The nanobody studied here covers a patch of retinoic acid receptor responder protein 2 from Osteoglossiformes, a group of bony fishes. The patch consists of a strand, its neighbouring loops and parts of two helices.

Target sequence: MNQSLMVLVVIAAFLAPSEGQDAYDQLSNMEKKGVDLALENLNSHSSTQYHFRFFRSLKKFSTESGFGAWFIYHNFYAKATTCTKGTEEPNAKWCTFRNDKPLIECAVCYKIHSDNILSEPKPYISCVRKPSLTEDVQKKREEHCNKMQYSVGTISLLGSTGRE

Starting nanobody: QVQLQESGGGLVQAGGSLRLSCAAAGRTDSIKLMGWFRQAPGKEREFVGTMELPVDITYYADSVKGRFIISRDNAKNTVYLQMNSLKPEDTAVYYCAAGRRNVAGYDDPDYWGQGTQVTVSS

Predicted starting complex, target first:
Amino acid sequence: MNQSLMVLVVIAAFLAPSEGQDAYDQLSNMEKKGVDLALENLNSHSSTQYHFRFFRSLKKFSTESGFGAWFIYHNFYAKATTCTKGTEEPNAKWCTFRNDKPLIECAVCYKIHSDNILSEPKPYISCVRKPSLTEDVQKKREEHCNKMQYSVGTISLLGSTGRE
Amino acid sequence: QVQLQESGGGLVQAGGSLRLSCAAAGRTDSIKLMGWFRQAPGKEREFVGTMELPVDITYYADSVKGRFIISRDNAKNTVYLQMNSLKPEDTAVYYCAAGRRNVAGYDDPDYWGQGTQVTVSS
């Protein structure tokens, strides 16, 4: 009796992928901070009249980077809503998703400590239209982010490469 | 606040190669994307390719993938478009474009160059 209920709950959870607000609510606080940062960047530069919200994760991983800090990589879709740019409550339930616009694919990676994203190394944020995503682009993003998580010991070298 | 200057356009035979250059001046430290669009006569401007900075990740339109290569010279704030195996369909005005955020970079560049004509004869 209890065994059968446990199996049904597990199967249903495994078979029902979360999307939208439900998927966002299942993210850890550390993961939400990165999504929020990426969406702020996406929504501040949209030339369209509509606002984007988190839709679902594609790939994510995290590693403890020492001294109570964590490194987060998160690749996810954002989806257009019925609300316009500059809406005061853009994540409110009345800003429903629309199906007539392309998905936006975002990747973020950052170090975070106590739910505060660290400024060093500088967070990586990239959002592009889905049709441009390839396995090669994803691998290059992950390679960059993997190098970032070990950059504390090489900060002086990284600080010189962007200029020289 | 950012000025973009293209060079390297011209006339080339089908199957040939051409390299476009785009030099950036001004407040270039805020640029996150530099890339290329093109507009053929009677058609809408279309995306060609872009490079994320400083990570040098490149994205290309399907019509040019494998033939066009974006590269840069960081010391000169210059991005290049190497165009190989050119086809008459590649005939267009090519525009350099730059954006301050790597967000929807295909649709909404912050800065545009003046354009350079590329003509591919058969």

Numbering is sequential along each chain and follows no antibody scheme. Every structure and effect below is a computed prediction, with no experimental confirmation. Each trial is compared with the working design, the best so far, which begins as the starting nanobody.

Trial 1 changes N to K at position 102, in CDR3. Here is the call: predicted binding is sharply down. The binder's N102 rests against target S126 and forms a backbone hydrogen bond with target C127. With lysine, the model cannot place the binder reliably, perhaps because a long, charged side chain fits poorly so near the strand. The edit is dropped.

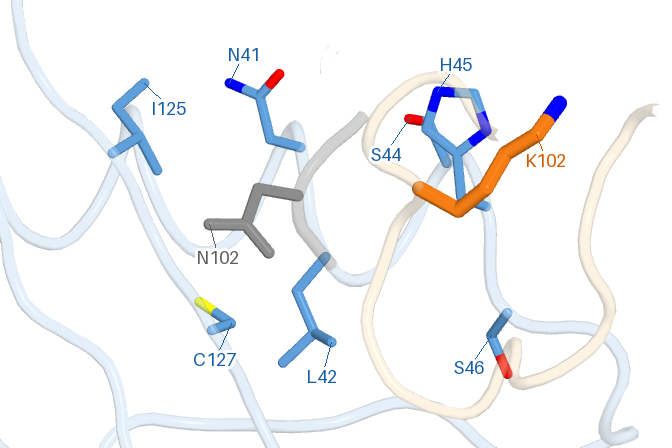
N to K at position 102, overlaid on the earlier pose near target H45, I125 and C127, with the old side chain gray, the new one orange and target residues blue. Throughout, dashed lines are the polar contacts of just the one model drawn; the text goes by what most predictions agree on, which may be fewer bonds.

Trial 2 combines V to A at position 55, Y to W at position 59 and G to A at position 105. In summary, predicted binding heads steeply downward. Beforehand, binder V55 touches target H144, binder Y59 lies on target V128 and V137, and position 105 has no lasting contact. The variant has no trustworthy pose, so the cause stays open, and all three are dropped.

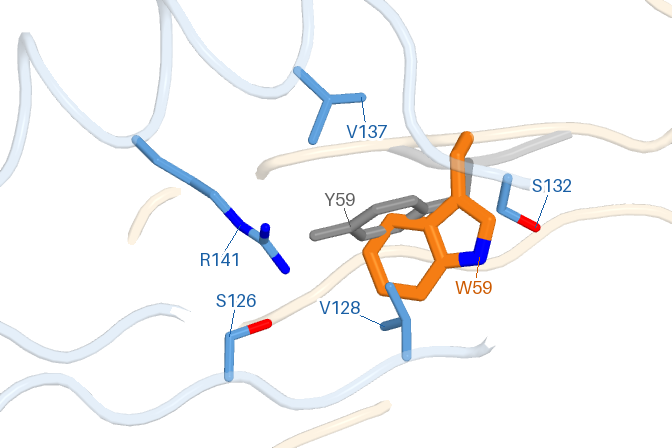
Y to W at position 59, overlaid on the earlier pose near target V128 and V137.

Trial 3 brings Y to K at position 59, D to G at position 107 and D to L at position 108. Once they are introduced, the nanobody is predicted to become a much weaker binder, with uncertain placement. Losing the ring at 59 and the salt bridge from binder D107 to target R129 could both hurt, as could altering binder D108 beside target S47. None is kept.

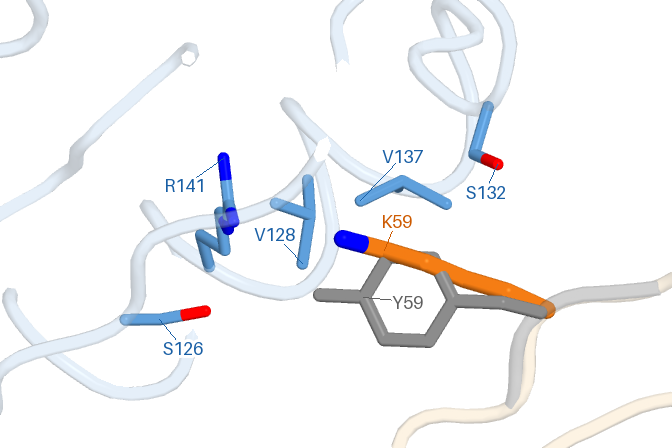
Y to K at position 59, overlaid on the earlier pose near target V128 and V137.

Trial 4 introduces I to H at position 57, Y to F at position 59 and D to E at position 107. When these enter the working design, predicted binding declines severely. Binder I57 ordinarily sits against target V137, K140 and R141, where polar histidine may be a poor substitute. No dependable pose emerges to separate the effects, and the set is discarded.

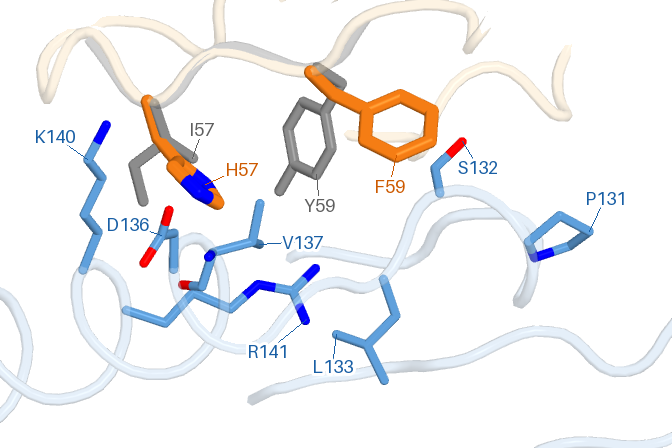
Y to F at position 59 and I to H at position 57, overlaid on the earlier pose near target V137, K140 and R141.

Trial 5 makes one edit, I to L at position 57. With it in place, the binder is predicted to underperform the working design, and its pose becomes uncertain. Leucine is similarly hydrophobic but branches farther from the backbone, suggesting that shape matters against the target helix carrying V137. Isoleucine stays.

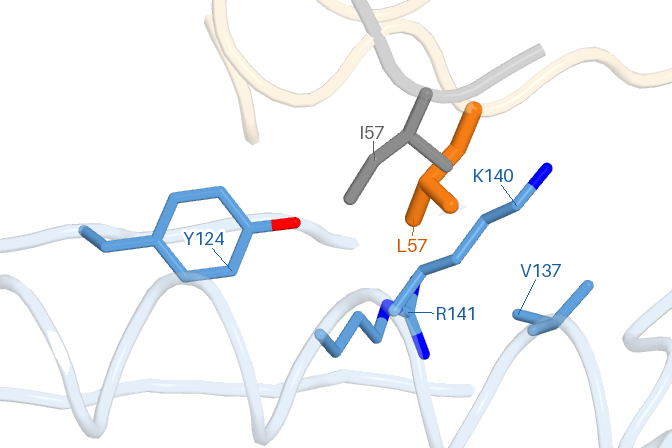
I to L at position 57, near target V137, K140 and R141.

Trial 6 joins K to Y at position 32, E to D at position 52 and G to L at position 105. Checked in silico, this looks like an upgrade. Binder K32 faces a like charge in target K122, whereas tyrosine lies against that lysine and hydrogen-bonds to it. Binder D52 retains the hydrogen bonds to target Y124 and S126. Leucine at 105 reaches target L42, H45 and R129, which glycine leaves untouched.

The pose shifts, and binder N102 loses its backbone bond to target C127. Relieved repulsion and added packing plausibly outweigh that loss. All three edits are carried forward.

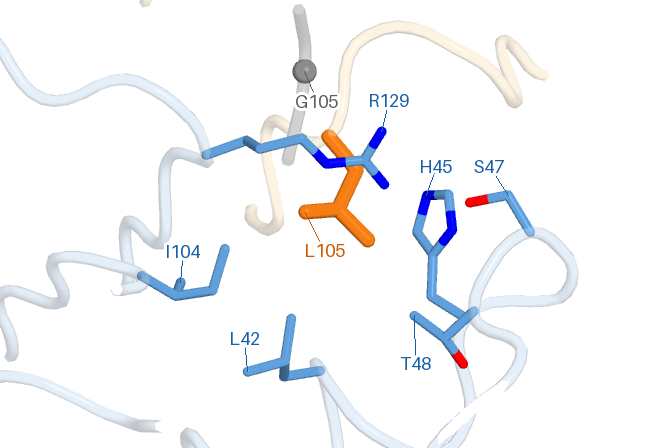
G to L at position 105, near target L42, H45 and R129.

Trial 7 changes I to E at position 31, D to Y at position 56, L to V at position 105 and D to N at position 108. The call is that predicted binding is far down, with no settled pose. Binder positions 31 and 56 have little prior contact. Valine may fall short of leucine's target partners, and asparagine removes a charge beside target H45 and S46. All four are dropped.

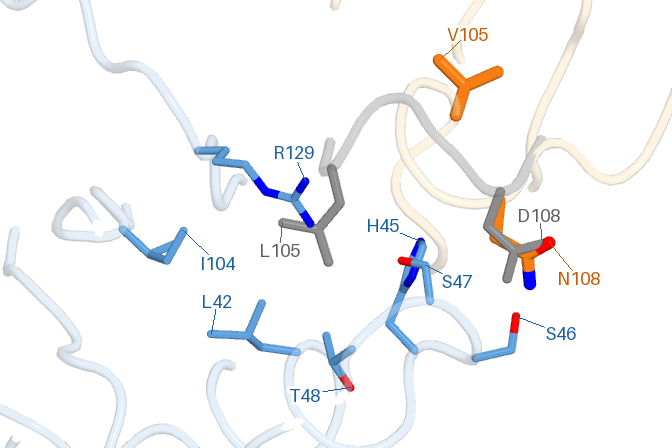
L to V at position 105 and D to N at position 108, overlaid on the earlier pose near target L42, H45 and S46.

Trial 8 combines D to S at position 29, V to A at position 55, R to L at position 100 and N to G at position 102. In summary, the predicted direction is upward. Binder S29 grazes target K122, A55 keeps valine's contacts with target Y124 and H144, and position 100 remains without steady contact. Binder G102 gives up asparagine's contacts with target I125 but regains the backbone bond to target C127, while binder Y32 loses its bond to target K122. Glycine may let CDR3 pair more closely with the strand, though the credit belongs to the group. All four join the working design.

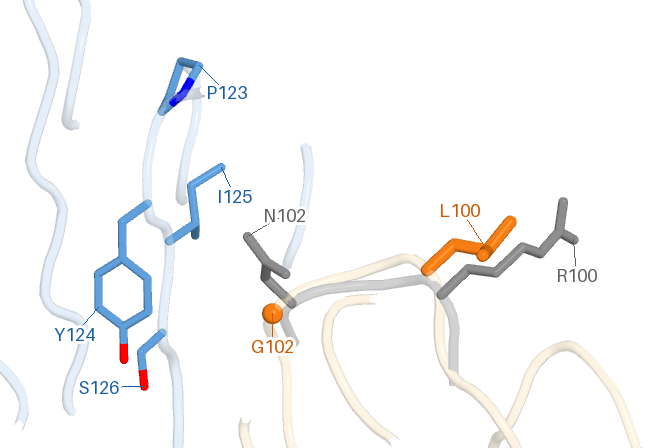
N to G at position 102 and R to L at position 100, near target Y124, I125 and S126.

Trial 9 changes Y to F at position 106. Once this is introduced, the nanobody is predicted to bind neither more tightly nor more weakly. Removing the hydroxyl ends a hydrogen bond to target S132, which therefore seems to contribute little. Tyrosine stays.

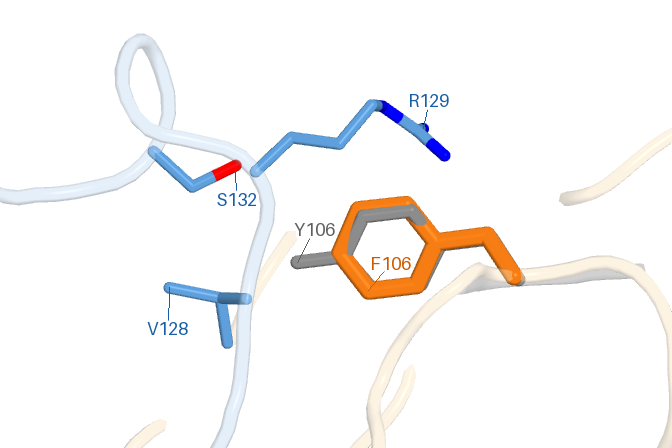
Y to F at position 106, near target V128, R129 and S132.

Trial 10 changes G to D at position 99. When it enters the working design, predicted binding improves. Neither residue holds a contact with the target, so direct contacts do not explain the gain. Elsewhere, binder Y32 gains contact with target P123, binder R101 a backbone bond to target N41, and binder D107 contact with target S47. Aspartate may help set the shape of CDR3, and it is carried forward.

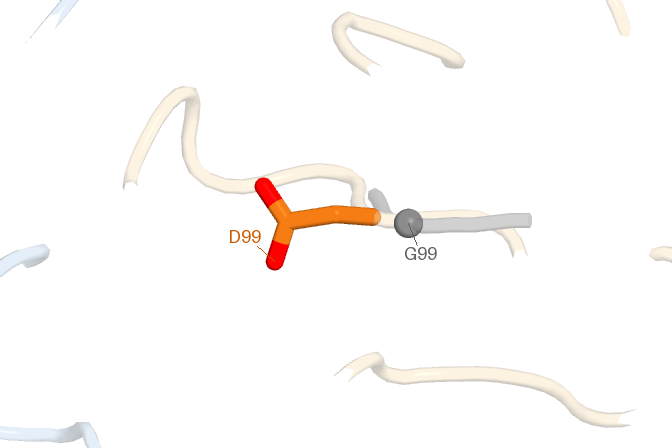
G to D at position 99, with no target residue close enough to draw.

Trial 11 changes Y to R at position 59. With arginine in place, the binder is expected to underperform the working design. Tyrosine covers target V128, S132 and V137, but arginine reaches only V128. A broad ring apparently suits these valines better than a flexible, charged chain, even though the variant gains hydrogen bonds to target H45 elsewhere. The edit is dropped.

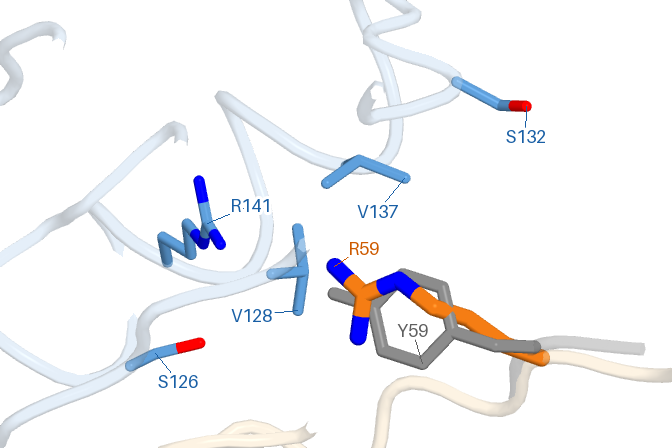
Y to R at position 59, near target V128, S132 and V137.

Trial 12 brings I to Y at position 31, D to V at position 52 and L to R at position 105. Checked in silico, this looks like a major downgrade, with no reliable placement. Binder I31 only brushes target K122. Valine cannot make aspartate's hydrogen bond to target Y124, and arginine at 105 could be repelled by target R129. None is kept.

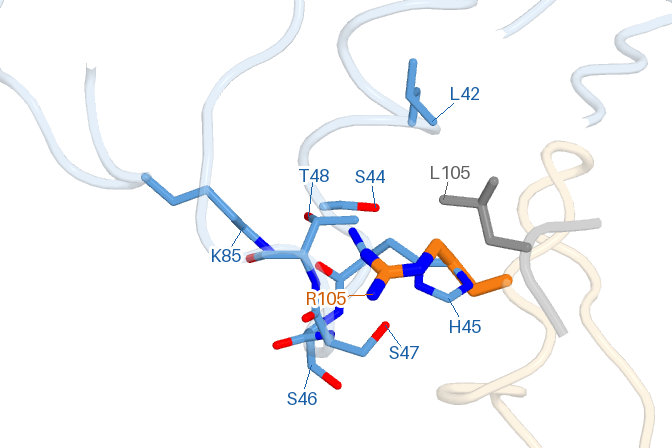
L to R at position 105, overlaid on the earlier pose near target L42, H45 and S47.

Trial 13 changes D to E at position 52, restoring the starting residue. The call here is that predicted binding is down. Glutamate keeps the bond to target Y124 and adds one to S126, but binder A55 loses contact with target Y124 and binder Y32 with target P123. The longer side chain may nudge its neighbours away, so an added hydrogen bond need not help. Aspartate stays.

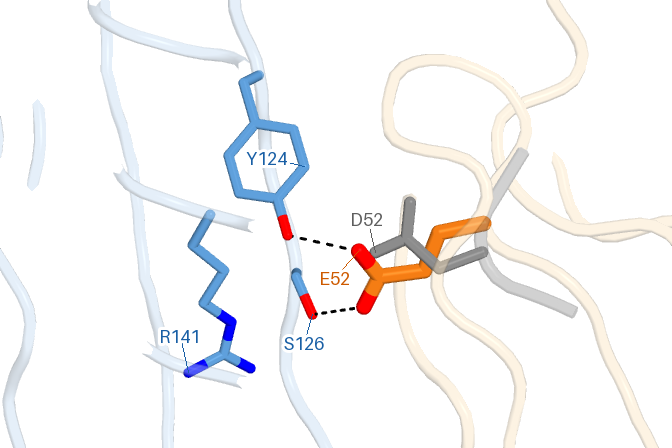
D to E at position 52, near target Y124 and S126.

Trial 14 combines S to L at position 30, P to M at position 54, D to W at position 56 and G to L at position 102. In summary, predicted binding turns sharply downward. Binder positions 30 and 56 lose backbone bonds to target K122 and K140, respectively. Binder M54 adds contact with target K122 and binder L102 spreads over target Y124, I125 and S126, but binder Y32 loses its hold on target P123 and Y124. The added bulk may displace it. All four are discarded.

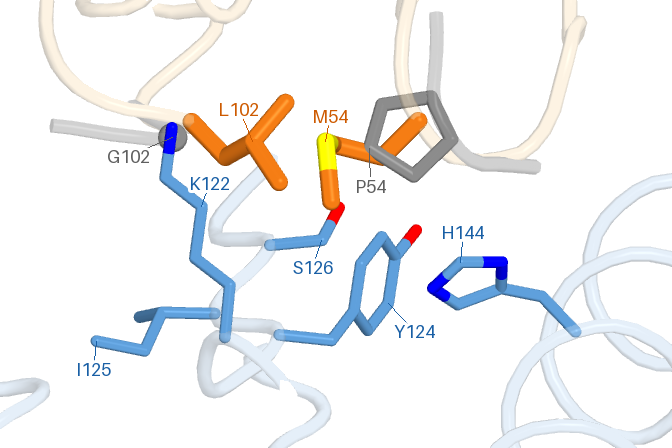
P to M at position 54 and G to L at position 102, near target K122, Y124 and I125.

Trial 15 introduces S to I at position 29, Y to F at position 32 and Y to R at position 106. Once these are made, the predicted result is a far weaker binder without a dependable pose. Phenylalanine lacks the hydroxyl that binder Y32 offers to the backbone of target P123. Isoleucine adds bulk near target K122, and arginine replaces the ring by target S132. Any could contribute, and none is kept.

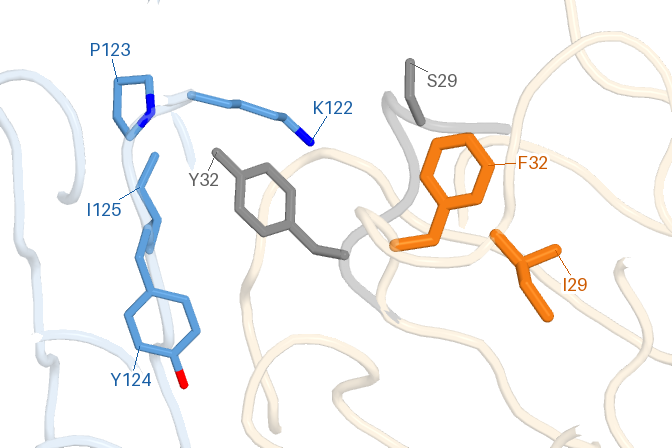
Y to F at position 32 and S to I at position 29, overlaid on the earlier pose near target K122, P123 and Y124.

Trial 16 joins S to T at position 29, G to L at position 102 and L to V at position 105. When they enter the working design, predicted binding declines steeply. The pose shifts, binder T29 makes no steady contact, and binder V105 loses target L42 and only skims H45 and R129. Binder L102 settles on target Y124 and I125 while binder Y32 leaves them, echoing trial 14 and suggesting competition for the same space. The edits are dropped.

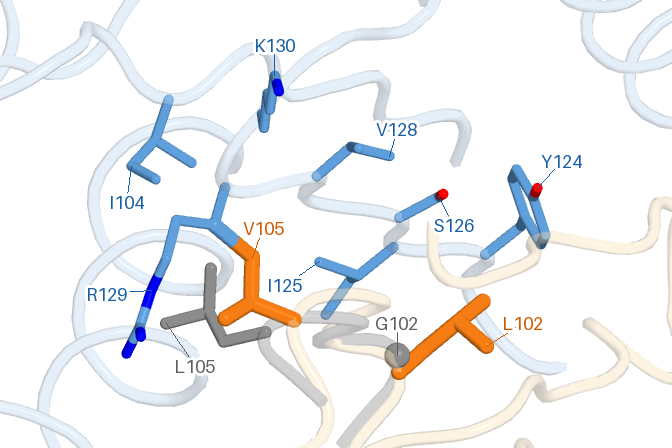
L to V at position 105 and G to L at position 102, near target Y124, I125 and R129.

Trial 17 changes D to Y at position 52, D to Y at position 56 and I to T at position 57. With these in place, the binder is predicted to fall far below the working design, and it cannot be placed with certainty. The rings may crowd target Y124 and K140, while threonine offers less hydrophobic surface to target V137. All three are dropped.

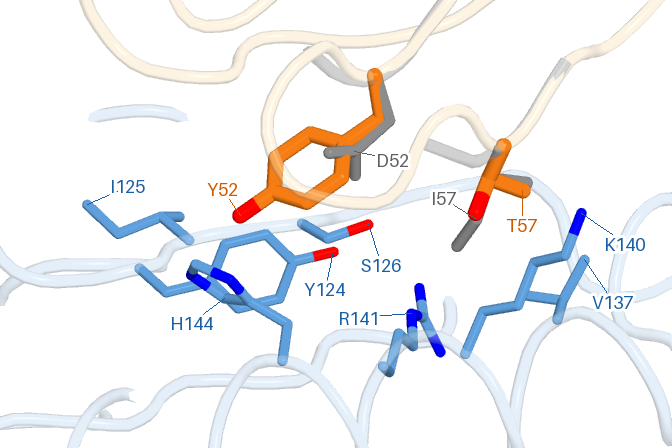
D to Y at position 52 and I to T at position 57, overlaid on the earlier pose near target Y124, V137 and K140.

The best design overall carries the edits of trials 6, 8 and 10. Its modelled interface is well defined, and it is predicted to bind far better than the starting nanobody.

Final nanobody: QVQLQESGGGLVQAGGSLRLSCAAAGRTSSIYLMGWFRQAPGKEREFVGTMDLPADITYYADSVKGRFIISRDNAKNTVYLQMNSLKPEDTAVYYCAADLRGVALYDDPDYWGQGTQVTVSS

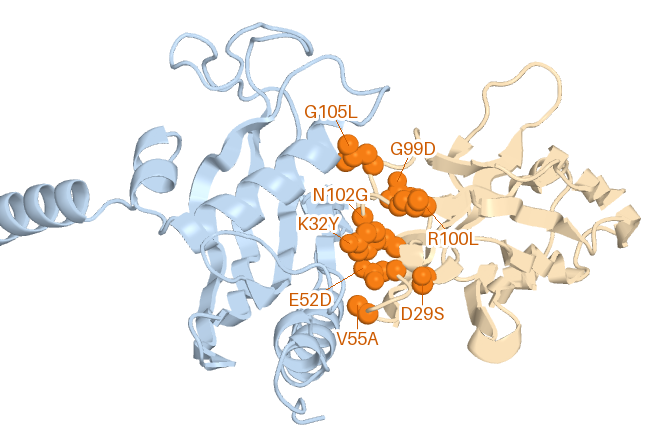
The whole final complex, with the target pale blue, the binder pale orange and the side chains that differ from the start as orange spheres.

The predictions favor a binder that pairs its backbone with target C127, here through G102 and A104, and sets hydrophobic side chains, V103 and L105, against target L42 and H45. Binder R101, never varied, engages target N41 and S44, while binder D107 and D108 hydrogen-bond to target S47 and S46. Tyrosine at 32 covers target K122 through I125, although it and leucine at 105 are only tested alongside other edits.

Single edits give the firmest guidance. They favor a short acid at 52 beside target Y124, isoleucine at 57 and tyrosine at 59 over target V137, and aspartate at 99, away from the interface. Position 106 accepts tyrosine or phenylalanine. The predictions disfavor lysine at 102 and arginine at 59 and, more tentatively, leucine at 102, valine at 105 and positive charge facing target K122 or R129.